Substitutions in a minibinder against a DUF2513 domain-containing protein

The target is a DUF2513 domain-containing protein from Eubacteriales.

Target sequence: MVLNPDCVRDILLEVESLGFDECLTINLLHERLPVYSSDQLEYTCLMLEDGGFLELITIETLGRNLPGVKLIQCLTYKGHEFLANVHKDDIWAGVKSVSSKIGSASLSALTQIASNVISEIIKAQFGLSSPGAV

Starting binder: HSAAERAELERRIRRVRRRFKRAMLELADEQKREQKRLLARFKRRLARDGGDAGEHEAQFEEELAELLRAFARRERAFDREYAAEERELEALLQ

Predicted starting complex, target first:
């Protein structure tokens, strides 16, 4: 199953919207994000936990390659940092464009790309374009 | 609503959320135990009659599928109850 960057960001946004000590199940998350299948949502949550972005309660589920997600609890500090960088739609569009051209949608790649996109926007807005070469 | 009435409704919402989280954690623990029991039964069948491994594997897969469906139904029921109760209390806050 391929990691979908939009699914990554959409899950992080939904979890950020939770009140203190509130949680979700995959079924409740699917009601909020019906454009993604439950399998895609569960897979993405497991990858986000493995990447250190999300806190889950899981159990080993016999007959499956991956554990079953029982509760989606909260973002980690790393998840908050990433989401803050990609919160604006224009930044996110830039991140997706670069990710597509590189052919990588790993969480590490998305994080690095987001930092680079923000840097380029700052350079363009404040006249800090490409070093001296221009 | 008065400040006191709003505070009481917010406390009730928090109690509903805590109850839901506790119920889901308990359901997860129950599922872990039931899966462990099912696996132990399957291993005992193989140990007694390893010559019919394919039949035992098919029975195990069927039993596991039923166990997972049963827990999924209970989970969906909790999700529905929680969503309904939270919606009702939030409507009272308006």
């Amino acid at each position: 199953m391929v990691l979908n960057p939009d699914c990554v960001r959409d899950i992080l946004l939904e979890v950020e919207s939770l009140g203190f000590d509130e949680c979700l199940t995959i079924n409740l998350l699917h009601e909020r994000l019906p454009v993604y299948s439950s399998d895609q949502l569960e897979y993405t949550c497991l990858m986000l936990e493995d990447g250190g972005f999300l806190e889950l309660i899981t159990i080993e589920t016999l007959g499956r390659n991956l554990p079953g997600v029982k509760l989606i609890q909260c973002l980690t500090y790393k998840g908050h940092e990433f989401l803050a960088n990609v919160h604006k739609d224009d930044i996110w569009a830039g991140v997706k464009s670069v990710s597509s051209k590189i052919g990588s949608a790993s969480l590490s790649a998305l994080t690095q790309i987001a930092s680079n996109v923000i840097s380029e926007i700052i350079k363009a807005q404040f006249g800090l374009s490409s070093p001296g070469a221009v | 609503h008065s400040a006191a009435e709003r505070a009481e409704l917010e406390r009730r919402i928090r109690r509903v959320r805590r109850r839901f989280k506790r119920a889901m954690l308990e359901l997860a623990d129950e599922q872990k135990r039931e899966q462990k029991r099912l696996l132990a039964r399957f291993k005992r069948r193989l140990a007694r009659d390893g010559g019919d491994a394919g039949e035992h594997e098919a029975q195990f897969e069927e039993e596991l599928a039923e166990l997972l469906r049963a827990f999924a139904r209970r989970e969906r029921a909790f999700d529905r109850e929680y969503a309904a109760e939270e919606r009702e209390l939030e409507a009272l806050l308006q």

All structures and changes in binding described here are computed predictions, not laboratory measurements.

1. The first round puts A28E+Q35M into the starting binder, and predicted binding is far weaker. Originally, binder A28 rests against target K70, while Q35 hydrogen-bonds to the target's E60 backbone and touches its L62. Glutamate may crowd the alanine's site, and methionine cannot donate that hydrogen bond, but the variant cannot be placed reliably, so both explanations are inferences. The starting design remains the incumbent.

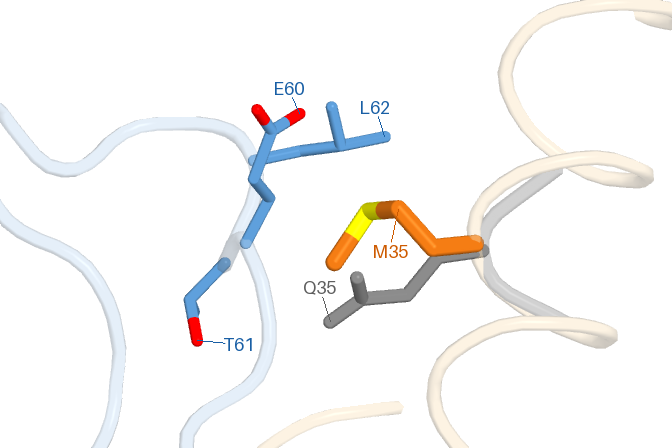
Q35M is overlaid on the earlier pose near target E60, T61 and L62, with the old side chain gray, the new one orange and target residues blue. The close-ups each come from a single predicted structure, whose polar contacts are dashed; a bond that most other predictions lack is treated as absent in the text.

2. With R76N+D79V, the modelled interaction gets weaker, and neither substitution is kept. Binder position 76 only grazes target N27 either way. Binder D79 hydrogen-bonds to target T25 and N27, whereas valine has no polar group and retains only contact with target L28. Losing those bonds is the likelier cause.

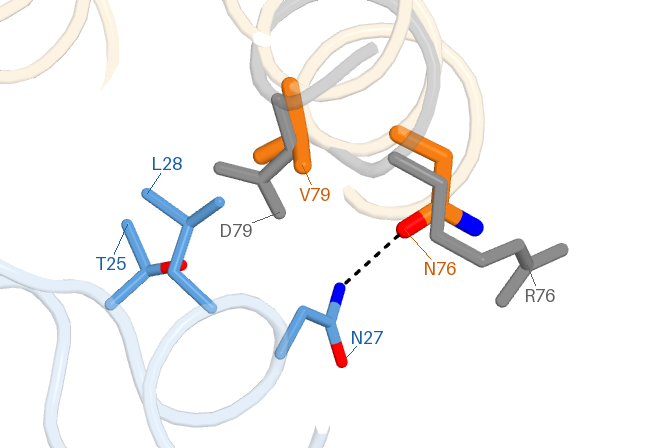
R76N+D79V is shown with target T25, N27 and L28.

3. The Q35N+E75P variant is predicted to bind far more weakly and is dropped. No dependable bound arrangement emerges. The shorter asparagine may not reach the target's E60 backbone, while proline removes the charge that pairs with target K70 and probably distorts the binder's second helix.

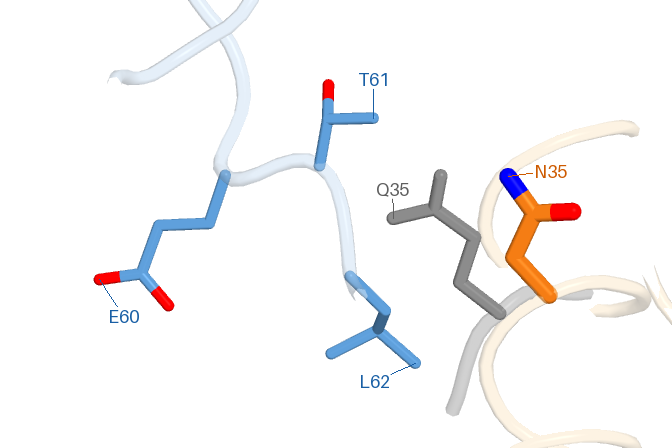
Q35N is overlaid on the earlier pose beside target E60, T61 and L62.

4. With E8A+L68Y, predicted binding is far stronger, and this design becomes the incumbent. Binder L68 lies against target T61; tyrosine instead hydrogen-bonds to the target's L62 backbone and leans on its R64. A long aromatic side chain with a polar tip seems to suit this loop, and the gain comes despite a lost salt bridge between binder K21 and target D21. Binder position 8 has no lasting contact either way, so L68Y is the likelier contributor, though it is not tested alone.

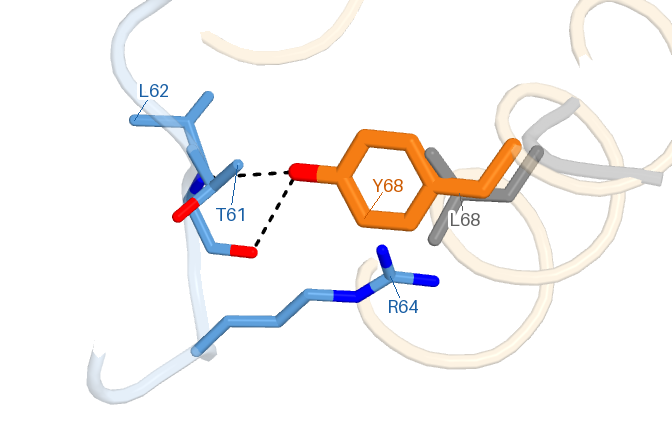
L68Y is shown with target T61, L62 and R64.

5. Q31Y+Y68H weakens the modelled interaction, so the incumbent stays. Tyrosine at binder position 31 touches target I59 and K70 but lacks glutamine's hydrogen bond to K70. Histidine preserves the bond to the target's L62 backbone while giving up contact with its R64. Either loss could matter.

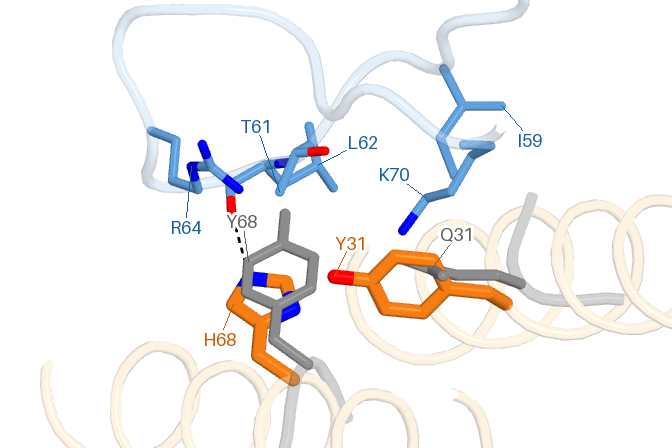
Q31Y+Y68H appears with target I59, T61, L62, R64 and K70.

6. For L64V+D79F, predicted binding is far weaker, and the pair is discarded. Valine maintains the contact with target L62. Phenylalanine lies against target N27 and L28 but cannot reproduce aspartate's hydrogen bonds to target T25 and N27. As in round 2, hydrophobic contact appears a poor replacement for those bonds, although L64V may add to the cost.

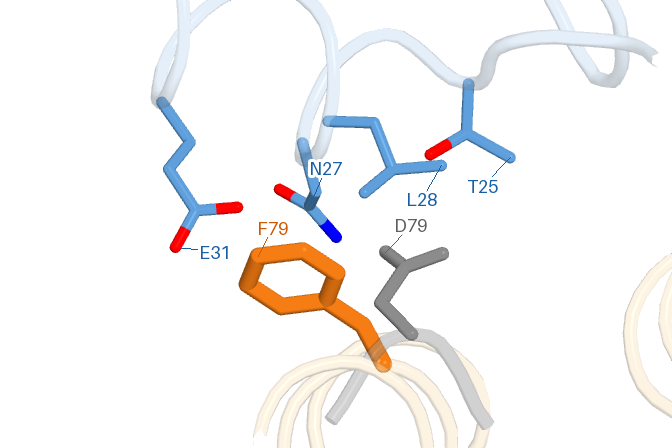
D79F is shown with target T25, N27, L28 and E31.

7. Q31F+Y82I makes the modelled interaction much weaker and is not retained. Isoleucine still meets target L28, and phenylalanine touches target I59 and K70, but the hydrogen bond to K70 is again missing. Elsewhere, binder K21 loses its hydrogen bond to target Q73, L25 leaves target I57, and Y68 leaves target R64. The cost may therefore be spread across the interface.

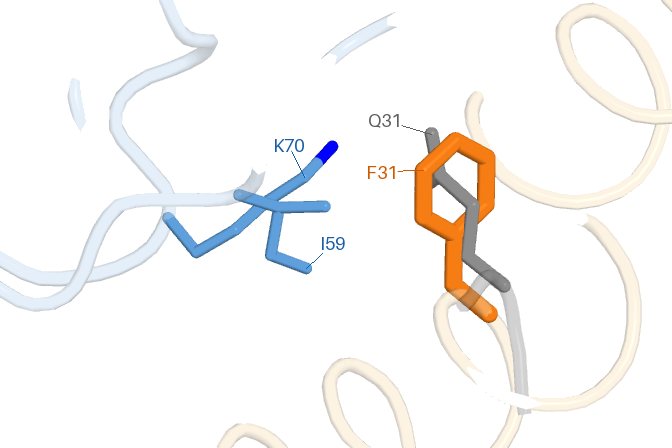
Q31F is drawn beside target I59 and K70.

8. M24I+L25F leaves predicted binding about the same, and the incumbent stands. In the binder's first helix, I24 keeps methionine's contacts with target T25 and L71 and adds target K70. F25 covers target I57 and L71 as leucine does. This largely hydrophobic patch seems to accept different nonpolar shapes.

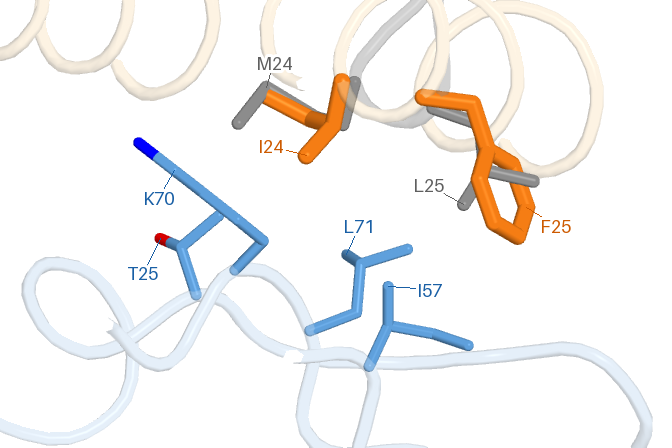
M24I+L25F is shown with target T25, I57, K70 and L71.

9. Carrying Q31R+K32F, the design is predicted to bind more weakly and is set aside. Arginine loses glutamine's hold on target I59 and K70 and only brushes target V69, while phenylalanine touches target T61 as well as I59. The binder shifts: its D29 gains a salt bridge to target K70, but its Q35 loses the bond to the target's E60 backbone, and its F20 and M24 shed contacts. The new arrangement apparently gives up more than it gains.

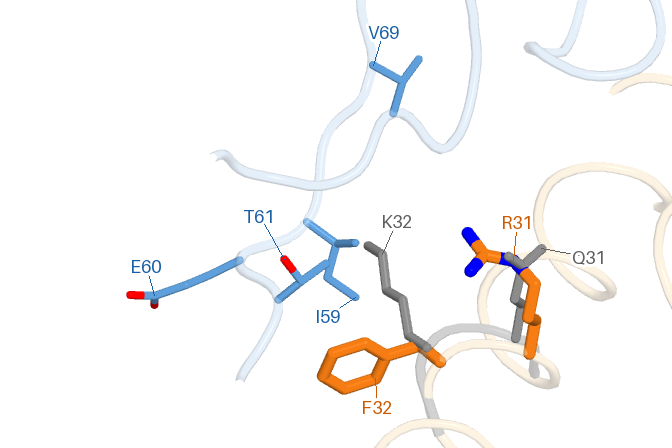
Q31R+K32F appears with target I59, E60, T61 and V69, with the old binder overlaid on the new pose.

10. After A28G+E86T, the modelled interaction is essentially unchanged, so neither is adopted. Glycine loosens the contact with target K70. Threonine removes a negative charge near target E22, but binder E90 then sits close to that residue, so the repulsion may simply be relocated.

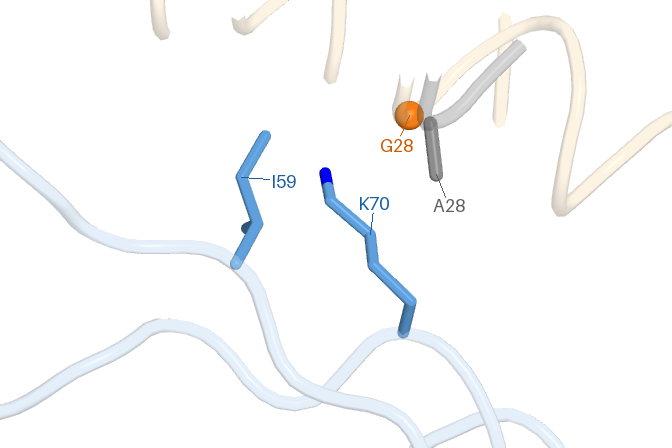
A28G is shown with target I59 and K70.

11. R18F+E75K gives far weaker predicted binding and is rejected. Phenylalanine cannot form the salt bridge that binder R18 makes with target D21. Binder E75 only skims target K70 in the incumbent, but lysine there would put like charges near each other. Electrostatics is a plausible explanation, though the variant has no trustworthy placement against which to check it.

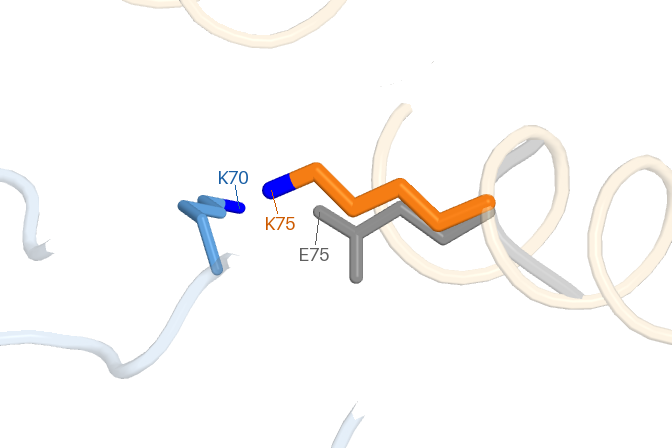
E75K is overlaid on the earlier pose beside target K70.

12. The M24I+D52R variant is predicted to bind more tightly and becomes the incumbent. I24 again adds target K70 to its contacts with target T25 and L71, and binder E75 settles against T25. Position 52, in a binder loop, has no consistent target contact before or after. The same added contacts bring no gain in round 8, so either L25F offsets a benefit there or D52R helps indirectly here; the contacts do not settle which.

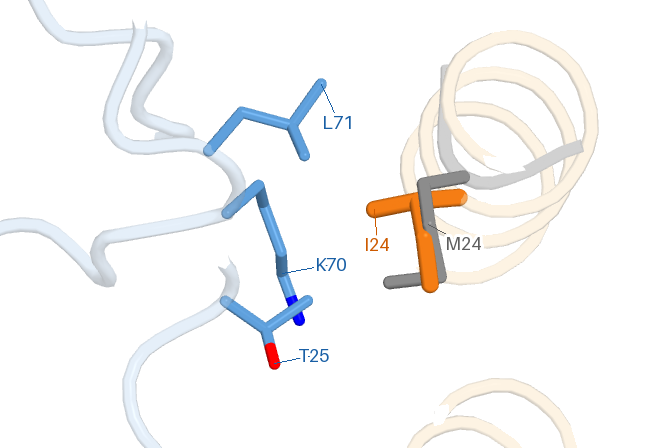
M24I is shown with target T25, K70 and L71.

13. With E62R+L89I, predicted binding holds roughly level, and the incumbent stays. Both positions lie in the binder's second helix, and neither engages the target steadily in either form. The salt bridges from binder R18 to target D21 and from binder E75 to target K70 drop out, suggesting that neither is essential.

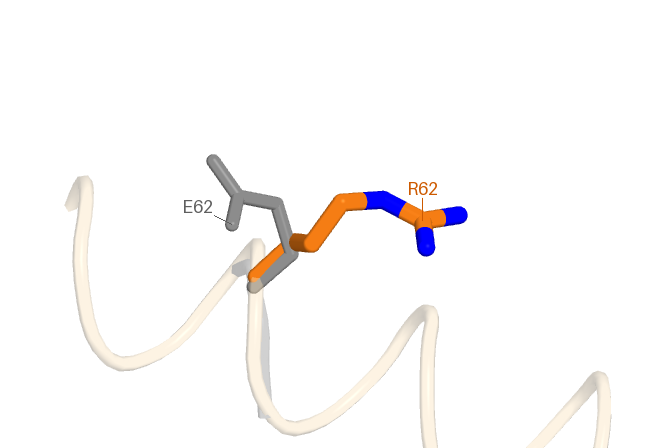
E62R is shown with no target residue near enough to draw.

14. R17S+F20H makes little difference to the modelled interaction and is not carried forward. Serine still touches target E22 but loses arginine's salt bridge to it and the contact with target D21. Histidine only grazes target T25 and L28, where binder F20 sits more closely. The contacts do not explain why these losses cost so little.

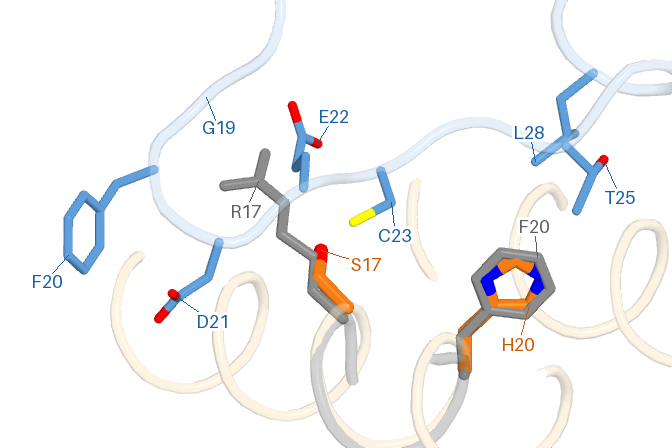
R17S+F20H appears with target G19 through C23, T25 and L28.

15. The R17S+E57R variant is predicted to bind about as tightly as the incumbent, which remains. The salt bridge to target E22 disappears again, while binder F20 picks up target C23. Binder position 57 has no stable contact with either charge.

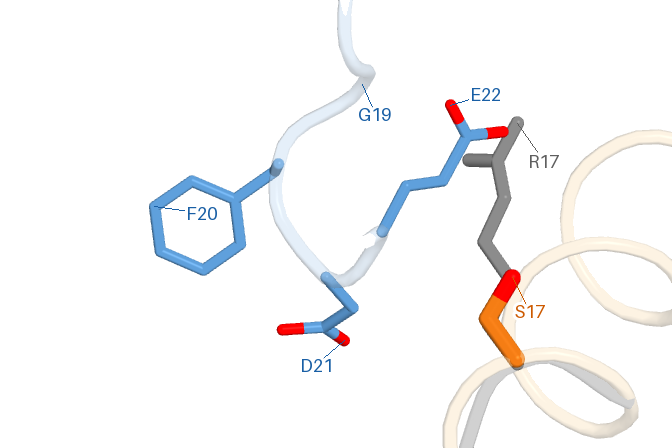
R17S is shown with target G19, F20, D21 and E22.

16. For R17S+A83V, predicted binding is again about the same, and the pair is not kept. Valine, like alanine, makes only glancing contact with target L28, and also brushes target E31. Binder R14 and R18 move against target D21, perhaps compensating for the shortened residue 17. With each partner tried, the salt bridge to target E22 appears dispensable.

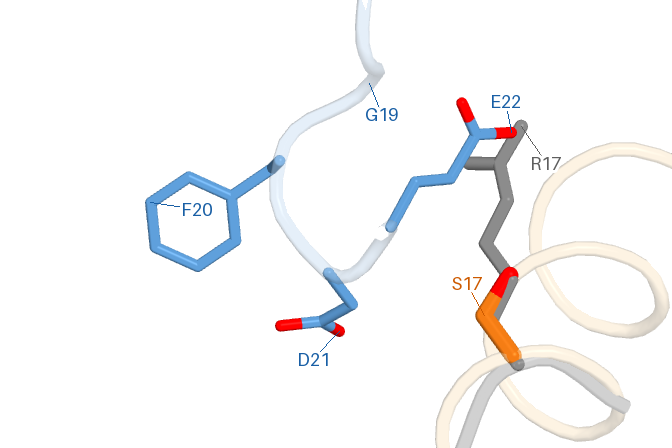
R17S is drawn beside the target loop from G19 to E22.

17. K32L+A83Y leaves the modelled interaction much as it is, so the incumbent holds. Leucine touches target I59 as lysine does, suggesting that this contact depends on the carbon chain more than the charge. Tyrosine makes fuller contact with target L28 than alanine, while binder R18 loses its salt bridge to target D21.

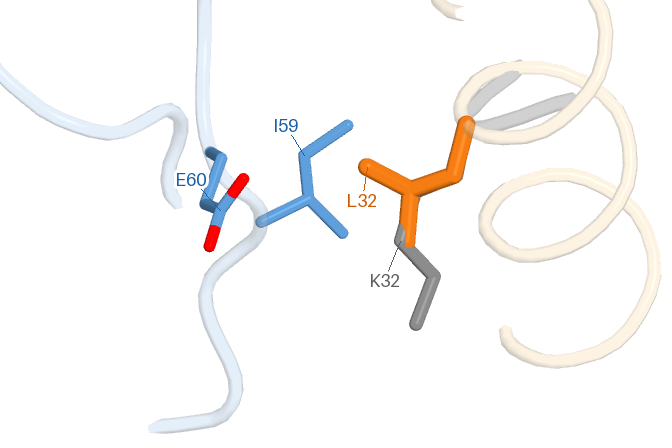
K32L is shown with target I59 and E60.

The best design overall comes from round 12 and carries E8A+M24I+D52R+L68Y. It is predicted to bind far more tightly than the starting binder, and its interface is modelled with confidence.

Final binder: HSAAERAALERRIRRVRRRFKRAILELADEQKREQKRLLARFKRRLARDGGRAGEHEAQFEEELAELYRAFARRERAFDREYAAEERELEALLQ

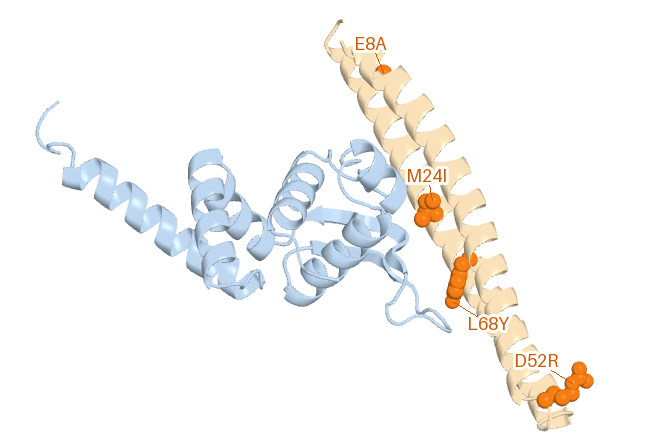
The whole final complex is shown with the target pale blue, the binder pale orange and side chains that differ from the start as orange spheres.

The predictions favor two helices that combine hydrophobic contact with well-placed hydrogen bonds. On the binder's first helix, positions 24 and 25 suit nonpolar side chains around target L71 and I57, and small residues fit at 28. Glutamine is favored at 31 and 35, where it bonds to target K70 and the target's E60 backbone, respectively. On the second helix, the preferred residues are tyrosine at 68 for target L62 and R64, an acid at 75 near target K70, and aspartate at 79 for target T25 and N27. Binder L64 and Y82 add contact with target L62 and L28.

The predictions argue against aromatic residues or arginine at binder position 31, hydrophobic residues at 79, proline or lysine at 75, and replacing Q35. Binder positions 17, 20, 83 and 86 tolerate the changes tried, without a predicted gain. Because every round changes a pair of residues, each single-position preference remains an inference.